# Side-chain edits in a minibinder against a polyketide synthase

Target, an actinomycete polyketide synthase sequence: MSDTITATPQTPAEIRDWLAQRVGYYLERPAADIDGSVPLTQYGLDSVYAFALCGDIEDTLDLPVDPTLVWDVDTVDALSAHLAELIAAR

Starting minibinder, 65 residues: EEEEEEEEELSKTSEELRYMFKDFQDKFLNFLSGIREGGGPPTPEQEKKYLIFKKVFDKLRKYLN

This is the structural model for those sequences.
Amino acid sequence: MSDTITATPQTPAEIRDWLAQRVGYYLERPAADIDGSVPLTQYGLDSVYAFALCGDIEDTLDLPVDPTLVWDVDTVDALSAHLAELIAAR
Amino acid sequence: EEEEEEEEELSKTSEELRYMFKDFQDKFLNFLSGIREGGGPPTPEQEKKYLIFKKVFDKLRKYLN
């Protein structure tokens, strides 16, 4: 499976894979170790990395999201589904 | 009462954001203190984390004014 995201991810699966790669980057774990159904706080994601991830979302997906989005949605699966909805609604 | 519920939810979001900013600020200052007290140059892990802190701080400046 390609782990290279060369352009803006659009589908929920592309967004999920991209999110897992960013989360793994911040937690210094392989993206494959990130279970999309496990709350990110169980992996030790804190406010610093939540802010960083929201910045990545703004920069890559061109979506103006609040930092609380990552905090409130809490899993990669839920976040990717939400982001895909936002992209579709624009 | 509907207005109060909407304002209460907006107030909760603002409170969460304020908590997250405060938590970020505390962690950033504590992180810098740790590097200073370690006595040596930052480790590669500390350098990576510093860059993450810096990136977040720069983005937050536009949000904070």

Two binder helices lie across a largely helical site on the target. Its nonpolar and aromatic residues include Val48, Tyr49, Phe51, Pro67 and Trp71, and its acidic ones include Glu28, Asp46, Asp56, Glu58, Asp59 and Asp66. All structures and binding effects are computational predictions, with no experimental measurement behind them. Edits always refer to the binder, and each variant is made from and compared with the best design so far.

## The site around target Phe51 and Tyr49

The first variant combines I52V and V56E. Binder Ile52 rests against target Tyr26 and Tyr49, and Val56 against target Phe51 and Ala52. Predicted binding is much weaker, with no reliable model of the complex. Burying a carboxylate on a nonpolar surface is a plausible cause.

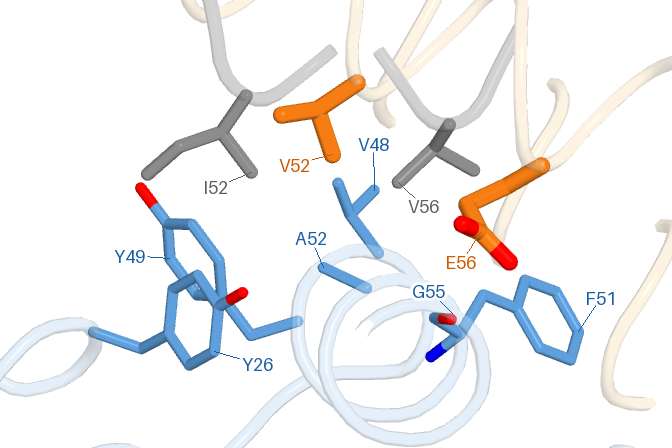
Edits V56E and I52V near target Tyr49, Phe51 and Ala52, with old side chains gray, new ones orange and target residues blue. These views use one predicted model apiece and draw its polar contacts as dashes; the discussion ignores those that don't recur across predictions.

E16F replaces a glutamate touching target Thr68 near the like-charged Asp72, while F24V shrinks a side chain contacting target Val48 and Phe51. The pair is computed to be favorable and is carried forward. Binder Phe16 reaches target Thr68 and Trp71, and Val24 keeps both partners. Exchanging charge repulsion for aromatic contact may explain the gain, although neither edit is isolated.

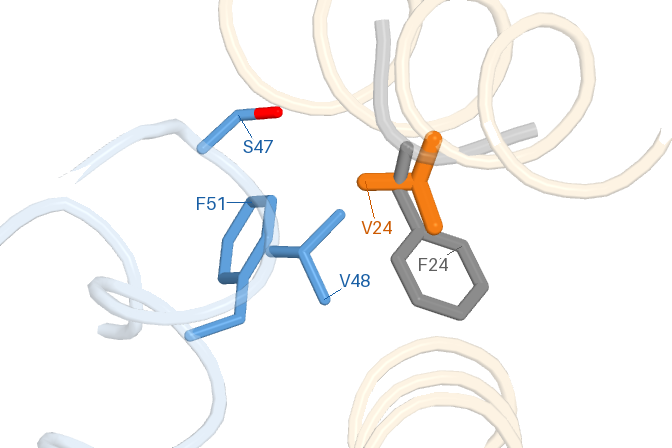
Edit F24V beside target Ser47, Val48 and Phe51.

D23Y and Y63N alter two hydrogen bonders: binder Asp23 bonds to target Ser47, and Tyr63 to target Glu58 while also touching Pro67. Predicted binding is essentially unchanged, and the edits are not kept. Binder Tyr23 lies against target Ser47 and Val48, while Asn63 only grazes target Phe51. The added packing may offset the lost bonds.

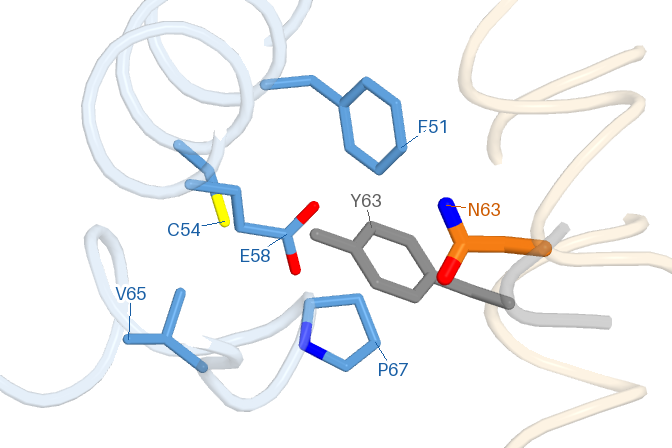
Edit Y63N near target Phe51, Glu58 and Pro67.

K49R changes a lysine that just brushes target Tyr49, and Y63K again replaces the tyrosine beside target Glu58 and Pro67. This variant outperforms in silico and becomes the best design so far. Binder Arg49 forms a salt bridge with target Asp46 and hydrogen bonds to Tyr49. Binder Lys63 pairs with target Glu58 and leans on Phe51. Both probably suit a surface where acids adjoin aromatic rings.

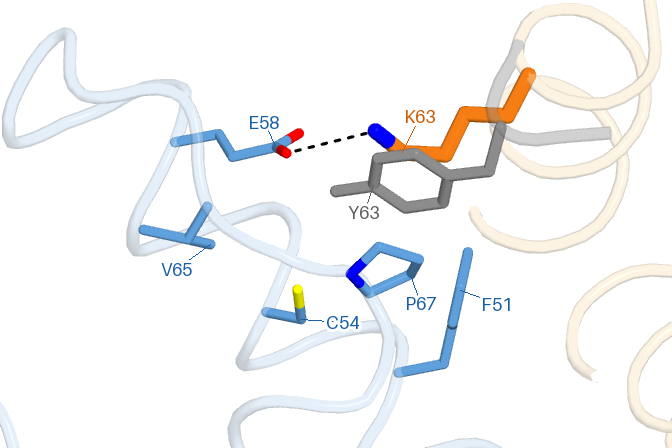
Edit Y63K with target Phe51, Glu58 and Pro67.

## The acidic rim and neighboring contacts

E45L removes a glutamate close to target Glu28, and R49L removes the arginine linked to target Asp46 and Tyr49. The combination is predicted to be strongly deleterious. Binder Leu45 makes little contact, and Leu49 retains only packing against target Tyr49. Losing the arginine's polar bonds seems to outweigh any relief of repulsion.

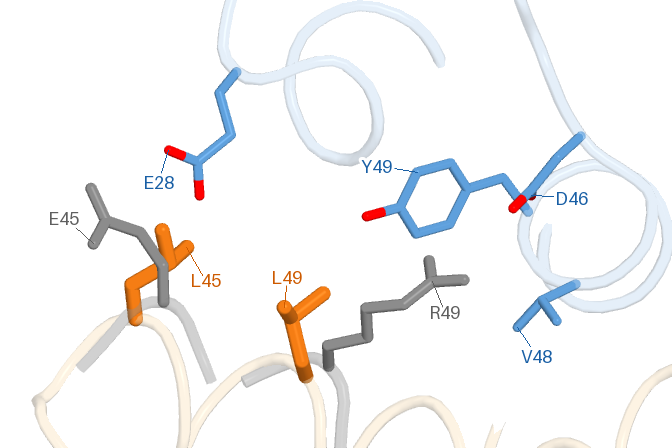
Edits R49L and E45L near target Glu28, Asp46 and Tyr49.

E45N neutralizes the same glutamate near target Glu28, and L60V shortens a leucine resting on target Phe51. Predicted binding is reduced. Binder Asn45 scarcely engages the target, and Val60 still meets target Phe51, but binder residues 13 and 16 lose target Pro67. The smaller side chain may allow the helices to shift.

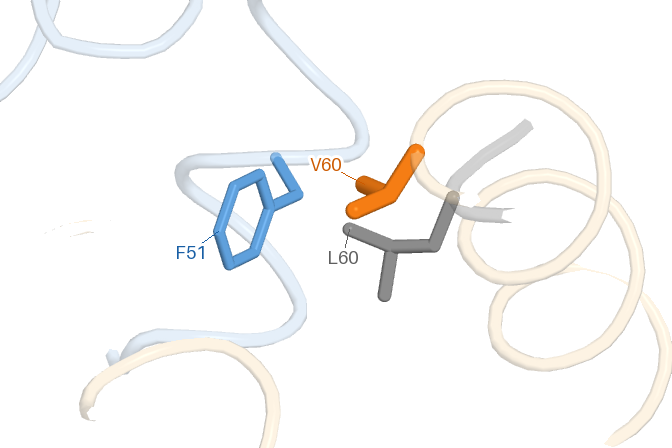
Edit L60V against target Phe51.

The next variant combines K27R, K48L, K59R and L60Q. Binder Lys27 contacts target Ser47 and Val48; Lys48, target Tyr25 and Glu28; Lys59, target Phe51, Gly55, Glu58 and Asp59; and Leu60, target Phe51. It underperforms in silico. Binder Arg27 gains a salt bridge to target Asp46, and Arg59 keeps both acid partners. However, Leu48 loses its polar bonds and Gln60 largely leaves target Phe51, either of which could be responsible.

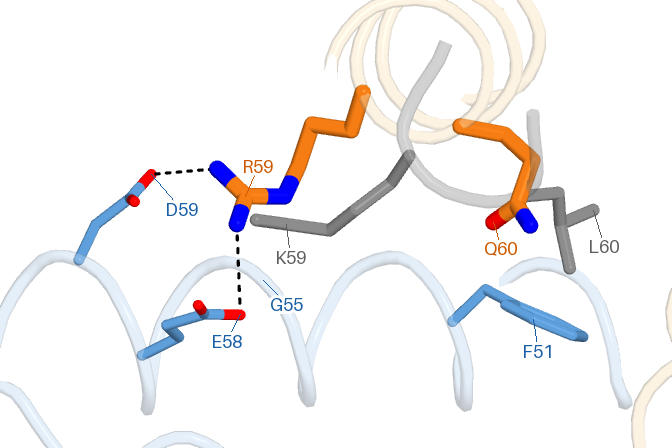
Edits K59R and L60Q near target Phe51, Glu58 and Asp59.

K27T shortens the lysine that bonds to target Ser47 and touches Val48, while I52M replaces the isoleucine against target Tyr26 and Tyr49. Predicted binding is far weaker. Binder Thr27 loses the hydrogen bond, and Met52 spreads onto target Val48 and Ala52 as well. Broader contact does not ensure a better fit, and the longer side chain may crowd this spot.

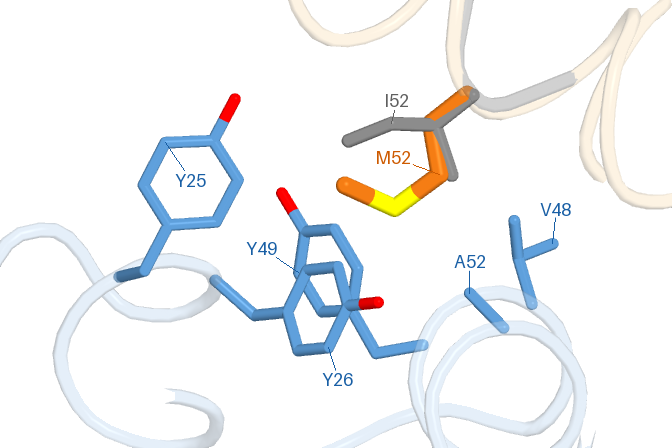
Edit I52M among target Tyr26, Val48, Tyr49 and Ala52.

F16R, R49L, K55R and K63R are made together. Binder Phe16 covers target Pro67, Thr68 and Trp71, and Arg49 engages target Asp46 and Tyr49. Binder Lys55 pairs with target Asp56 near Arg22, and Lys63 contacts target Glu58 and Phe51. The set is computed to be highly unfavorable. Binder Arg16 gains target Asp72, Arg55 adds hydrogen bonds and a bridge to target Asp59, and Arg63 shifts toward target Pro67. These gains apparently cannot replace the aromatic packing at 16 and the salt bridge at 49.

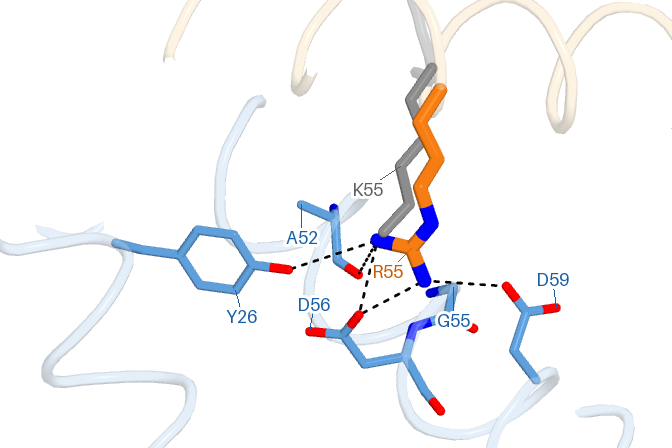
Edit K55R near target Tyr26, Asp56 and Asp59.

K48E reverses a charge paired with target Glu28 beside Tyr25, and K63L removes the lysine contacting target Glu58 and Phe51. Predicted binding is sharply reduced. Binder Glu48 still hydrogen bonds to target Tyr25, and Leu63 touches target Pro67, but both salt bridges disappear. Making the binder more negative opposite an acidic rim is the likely problem.

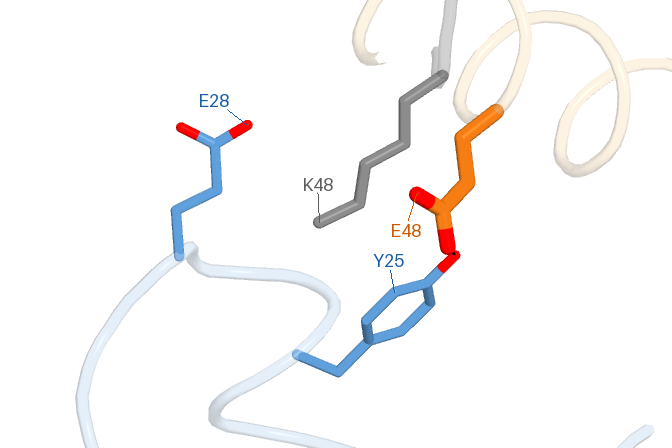
Edit K48E beside target Tyr25 and Glu28.

R49W, V56A and K59A affect binder residues that contact, respectively, target Asp46 and Tyr49, target Phe51 and Ala52, and target Phe51, Gly55, Glu58 and Asp59. The variant underperforms badly in silico. Binder Trp49 touches only target Tyr49, Ala56 retains its partners and adds target Val48, and Ala59 is nearly out of reach. The salt bridges lost at 49 and 59 probably contribute.

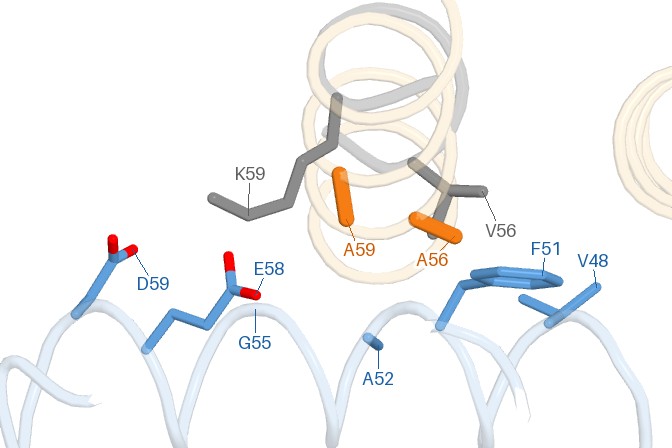
Edits V56A and K59A near target Phe51, Ala52, Glu58 and Asp59.

## The target tyrosines and the Asp66 loop

D23S changes the aspartate bonded to target Ser47, and I52W enlarges the side chain against target Tyr26 and Tyr49. The pair is predicted to be severely deleterious, and no dependable binding mode emerges. Tryptophan may be too bulky here, though the serine's share is unknown.

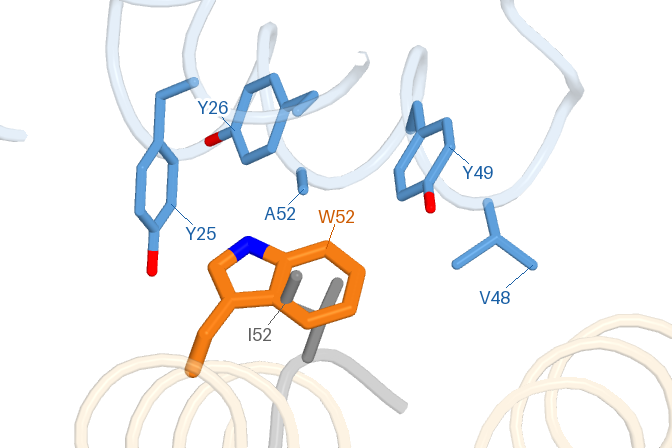
Edit I52W among target Tyr25, Tyr26 and Tyr49.

E9K, T13I, N30D and I52T follow. Binder Glu9 and Asn30 have no stable partners, Thr13 touches target Pro67, and Ile52 meets target Tyr26 and Tyr49. Predicted binding is improved, and all four edits are kept. Binder Lys9 forms a salt bridge with target Asp66, Ile13 offers target Pro67 a more hydrophobic surface, and Asp30 remains unengaged. Binder Thr52 contacts only target Tyr49, to which Arg49 no longer hydrogen bonds. The gain may come from positions 9 and 13, with threonine merely tolerated.

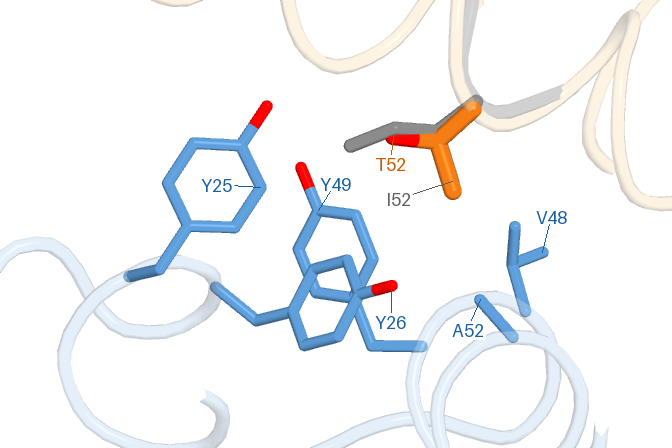
Edit I52T near target Tyr26 and Tyr49.

E45Y replaces the glutamate now touching target Glu28, and R49V the arginine contacting target Asp46 and Tyr49. Predicted binding is much weaker, and the binder cannot be placed with confidence. Every variant that removes binder Arg49 fares very poorly, which suggests that its salt bridge matters, although other edits always accompany the loss.

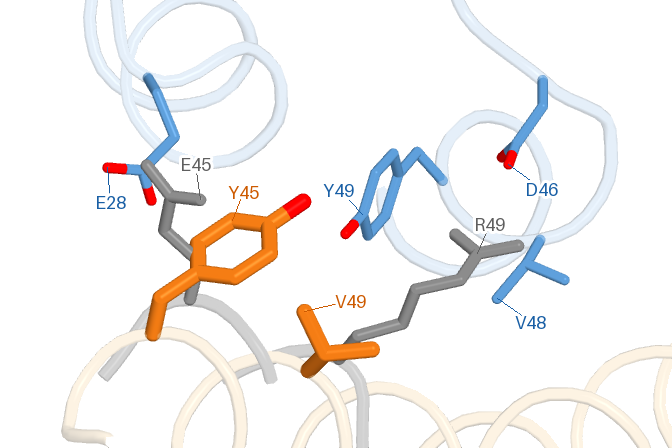
Edits R49V and E45Y near target Glu28, Asp46 and Tyr49.

## The surface around target Trp71 and Phe51

M20P, D23F and K59I are combined. Binder Met20 lies against target Ser47, Phe51 and Trp71, Asp23 bonds to target Ser47, and Lys59 contacts target Phe51, Glu58 and Asp59. The set is computed to be very unfavorable and gives no trustworthy complex. Proline probably disrupts the first helix, and isoleucine cannot form salt bridges.

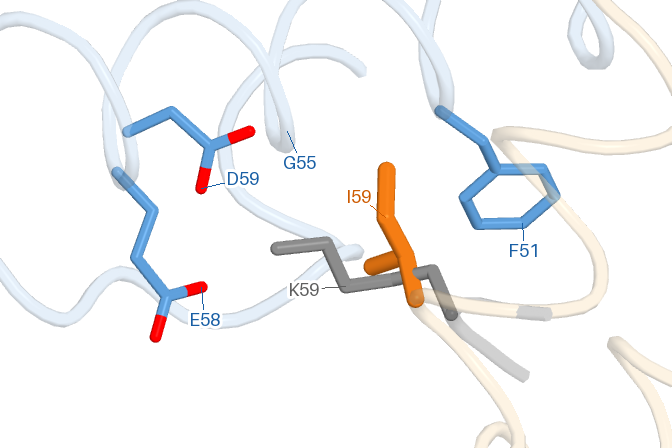
Edit K59I near target Phe51, Glu58 and Asp59.

F16I, K27L and V56I change binder residues facing, in turn, target Pro67, Thr68 and Trp71, target Ser47 and Val48, and target Phe51 and Ala52. Predicted binding is greatly reduced, leaving the binder's position uncertain. All three replacements are hydrophobic, so side-chain shape or the loss of the lysine's hydrogen bond may be at fault.

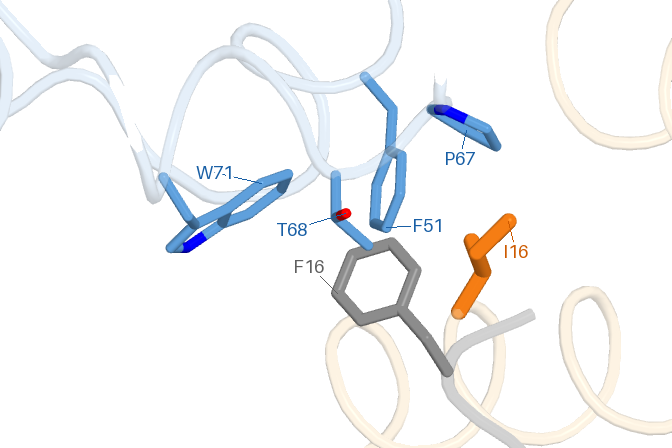
Edit F16I near target Pro67, Thr68 and Trp71.

F16T replaces the ring over target Pro67, Thr68 and Trp71, and M20I the methionine against target Ser47, Phe51 and Trp71. This variant underperforms by a wide margin in silico. Binder Thr16 reaches only target Thr68, while Ile20 keeps target Phe51 and Trp71. Reduced coverage at 16 is a likely cause, and both β-branched residues may also weaken the helix.

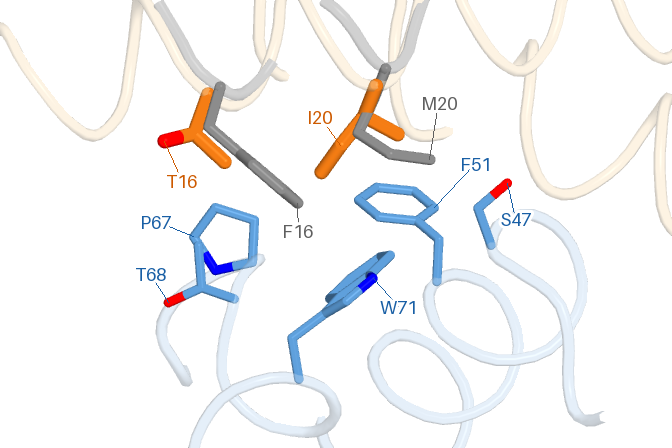
Edits M20I and F16T near target Phe51, Pro67, Thr68 and Trp71.

M20L, K59R and L60I alter three binder residues touching target Phe51. Binder Met20 also meets target Ser47 and Trp71, and Lys59 pairs with target Glu58 and Asp59. The combination is predicted to be beneficial and is carried forward. Binder Leu20 retains target Phe51 and Trp71, Ile60 stays on target Phe51, and Arg59 adds target Gly55 while keeping its salt bridges. A closer fit with the same chemistry may explain the gain. K59R also occurred in an unfavorable variant, so it cannot be credited alone.

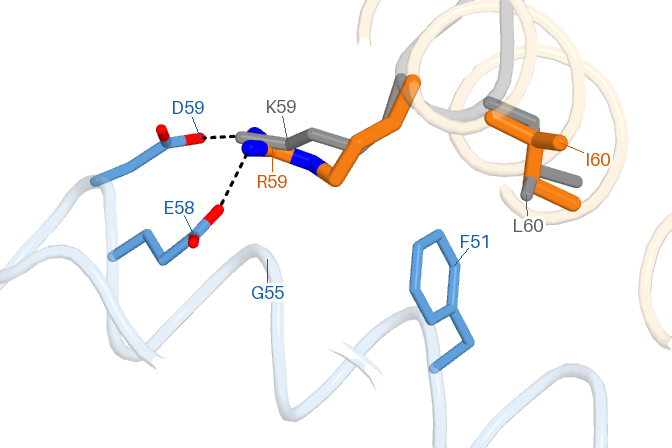
Edits K59R and L60I around target Phe51, Gly55, Glu58 and Asp59.

L20V, D23Y, V24G and R59Y are then combined. Binder Leu20 contacts target Phe51 and Trp71; Asp23, target Ser47; Val24, target Val48; and Arg59, target Phe51, Gly55, Glu58 and Asp59. Predicted binding is far weaker, with no credible arrangement of the two chains. D23Y was tolerated earlier, so suspicion falls on reduced packing at 20 and 24, glycine's flexibility and the charge lost at 59.

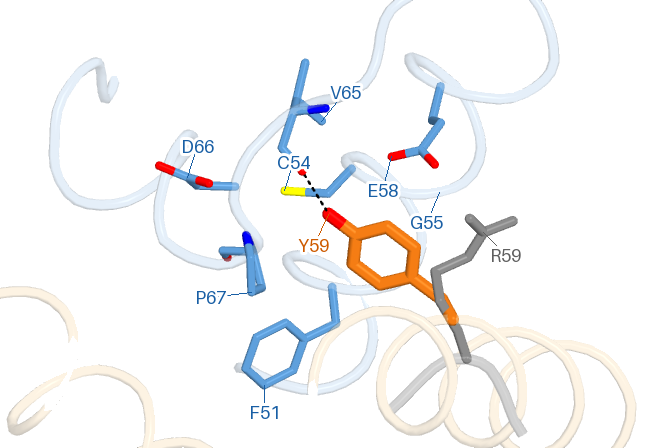
Edit R59Y near target Phe51, Glu58 and Pro67.

## What the predictions favor

The best design overall carries E9K, T13I, E16F, M20L, F24V, N30D, K49R, I52T, K59R, L60I and Y63K. Its interface is modelled with confidence, and its predicted binding is much stronger than that of the starting design.

Final sequence: EEEEEEEEKLSKISEFLRYLFKDVQDKFLDFLSGIREGGGPPTPEQEKRYLTFKKVFDRIRKKLN

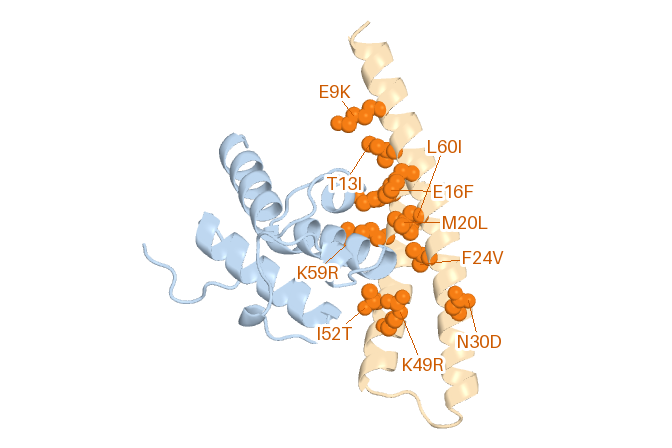
The final complex, with the target pale blue, the binder pale orange and side chains that differ from the start as orange spheres.

Because edits came in groups, preferences at single positions remain inferences. At the center, the predictions favor hydrophobic side chains of matched size: binder Leu17, Leu20, Val56 and Ile60 around target Phe51, and Val24 and Phe53 against target Val48. They also favor binder Ile13 at target Pro67 and the aromatic Phe16 across target Pro67, Thr68 and Trp71.

At the rim, they favor long, positively charged side chains. Binder Lys9 pairs with target Asp66, Lys48 with Glu28, Arg49 with Asp46, Lys55 with Asp56, Arg59 with Glu58 and Asp59, and Lys63 with Glu58. Binder Lys27 and the apparently more replaceable Asp23 hydrogen bond to target Ser47.

The predictions argue against losing the positive charges at binder positions 27, 48, 49 and 59 or the ring at 16. They also disfavor long or bulky residues at 52, polar or charged ones at 56 and 60, and proline or glycine within the first helix.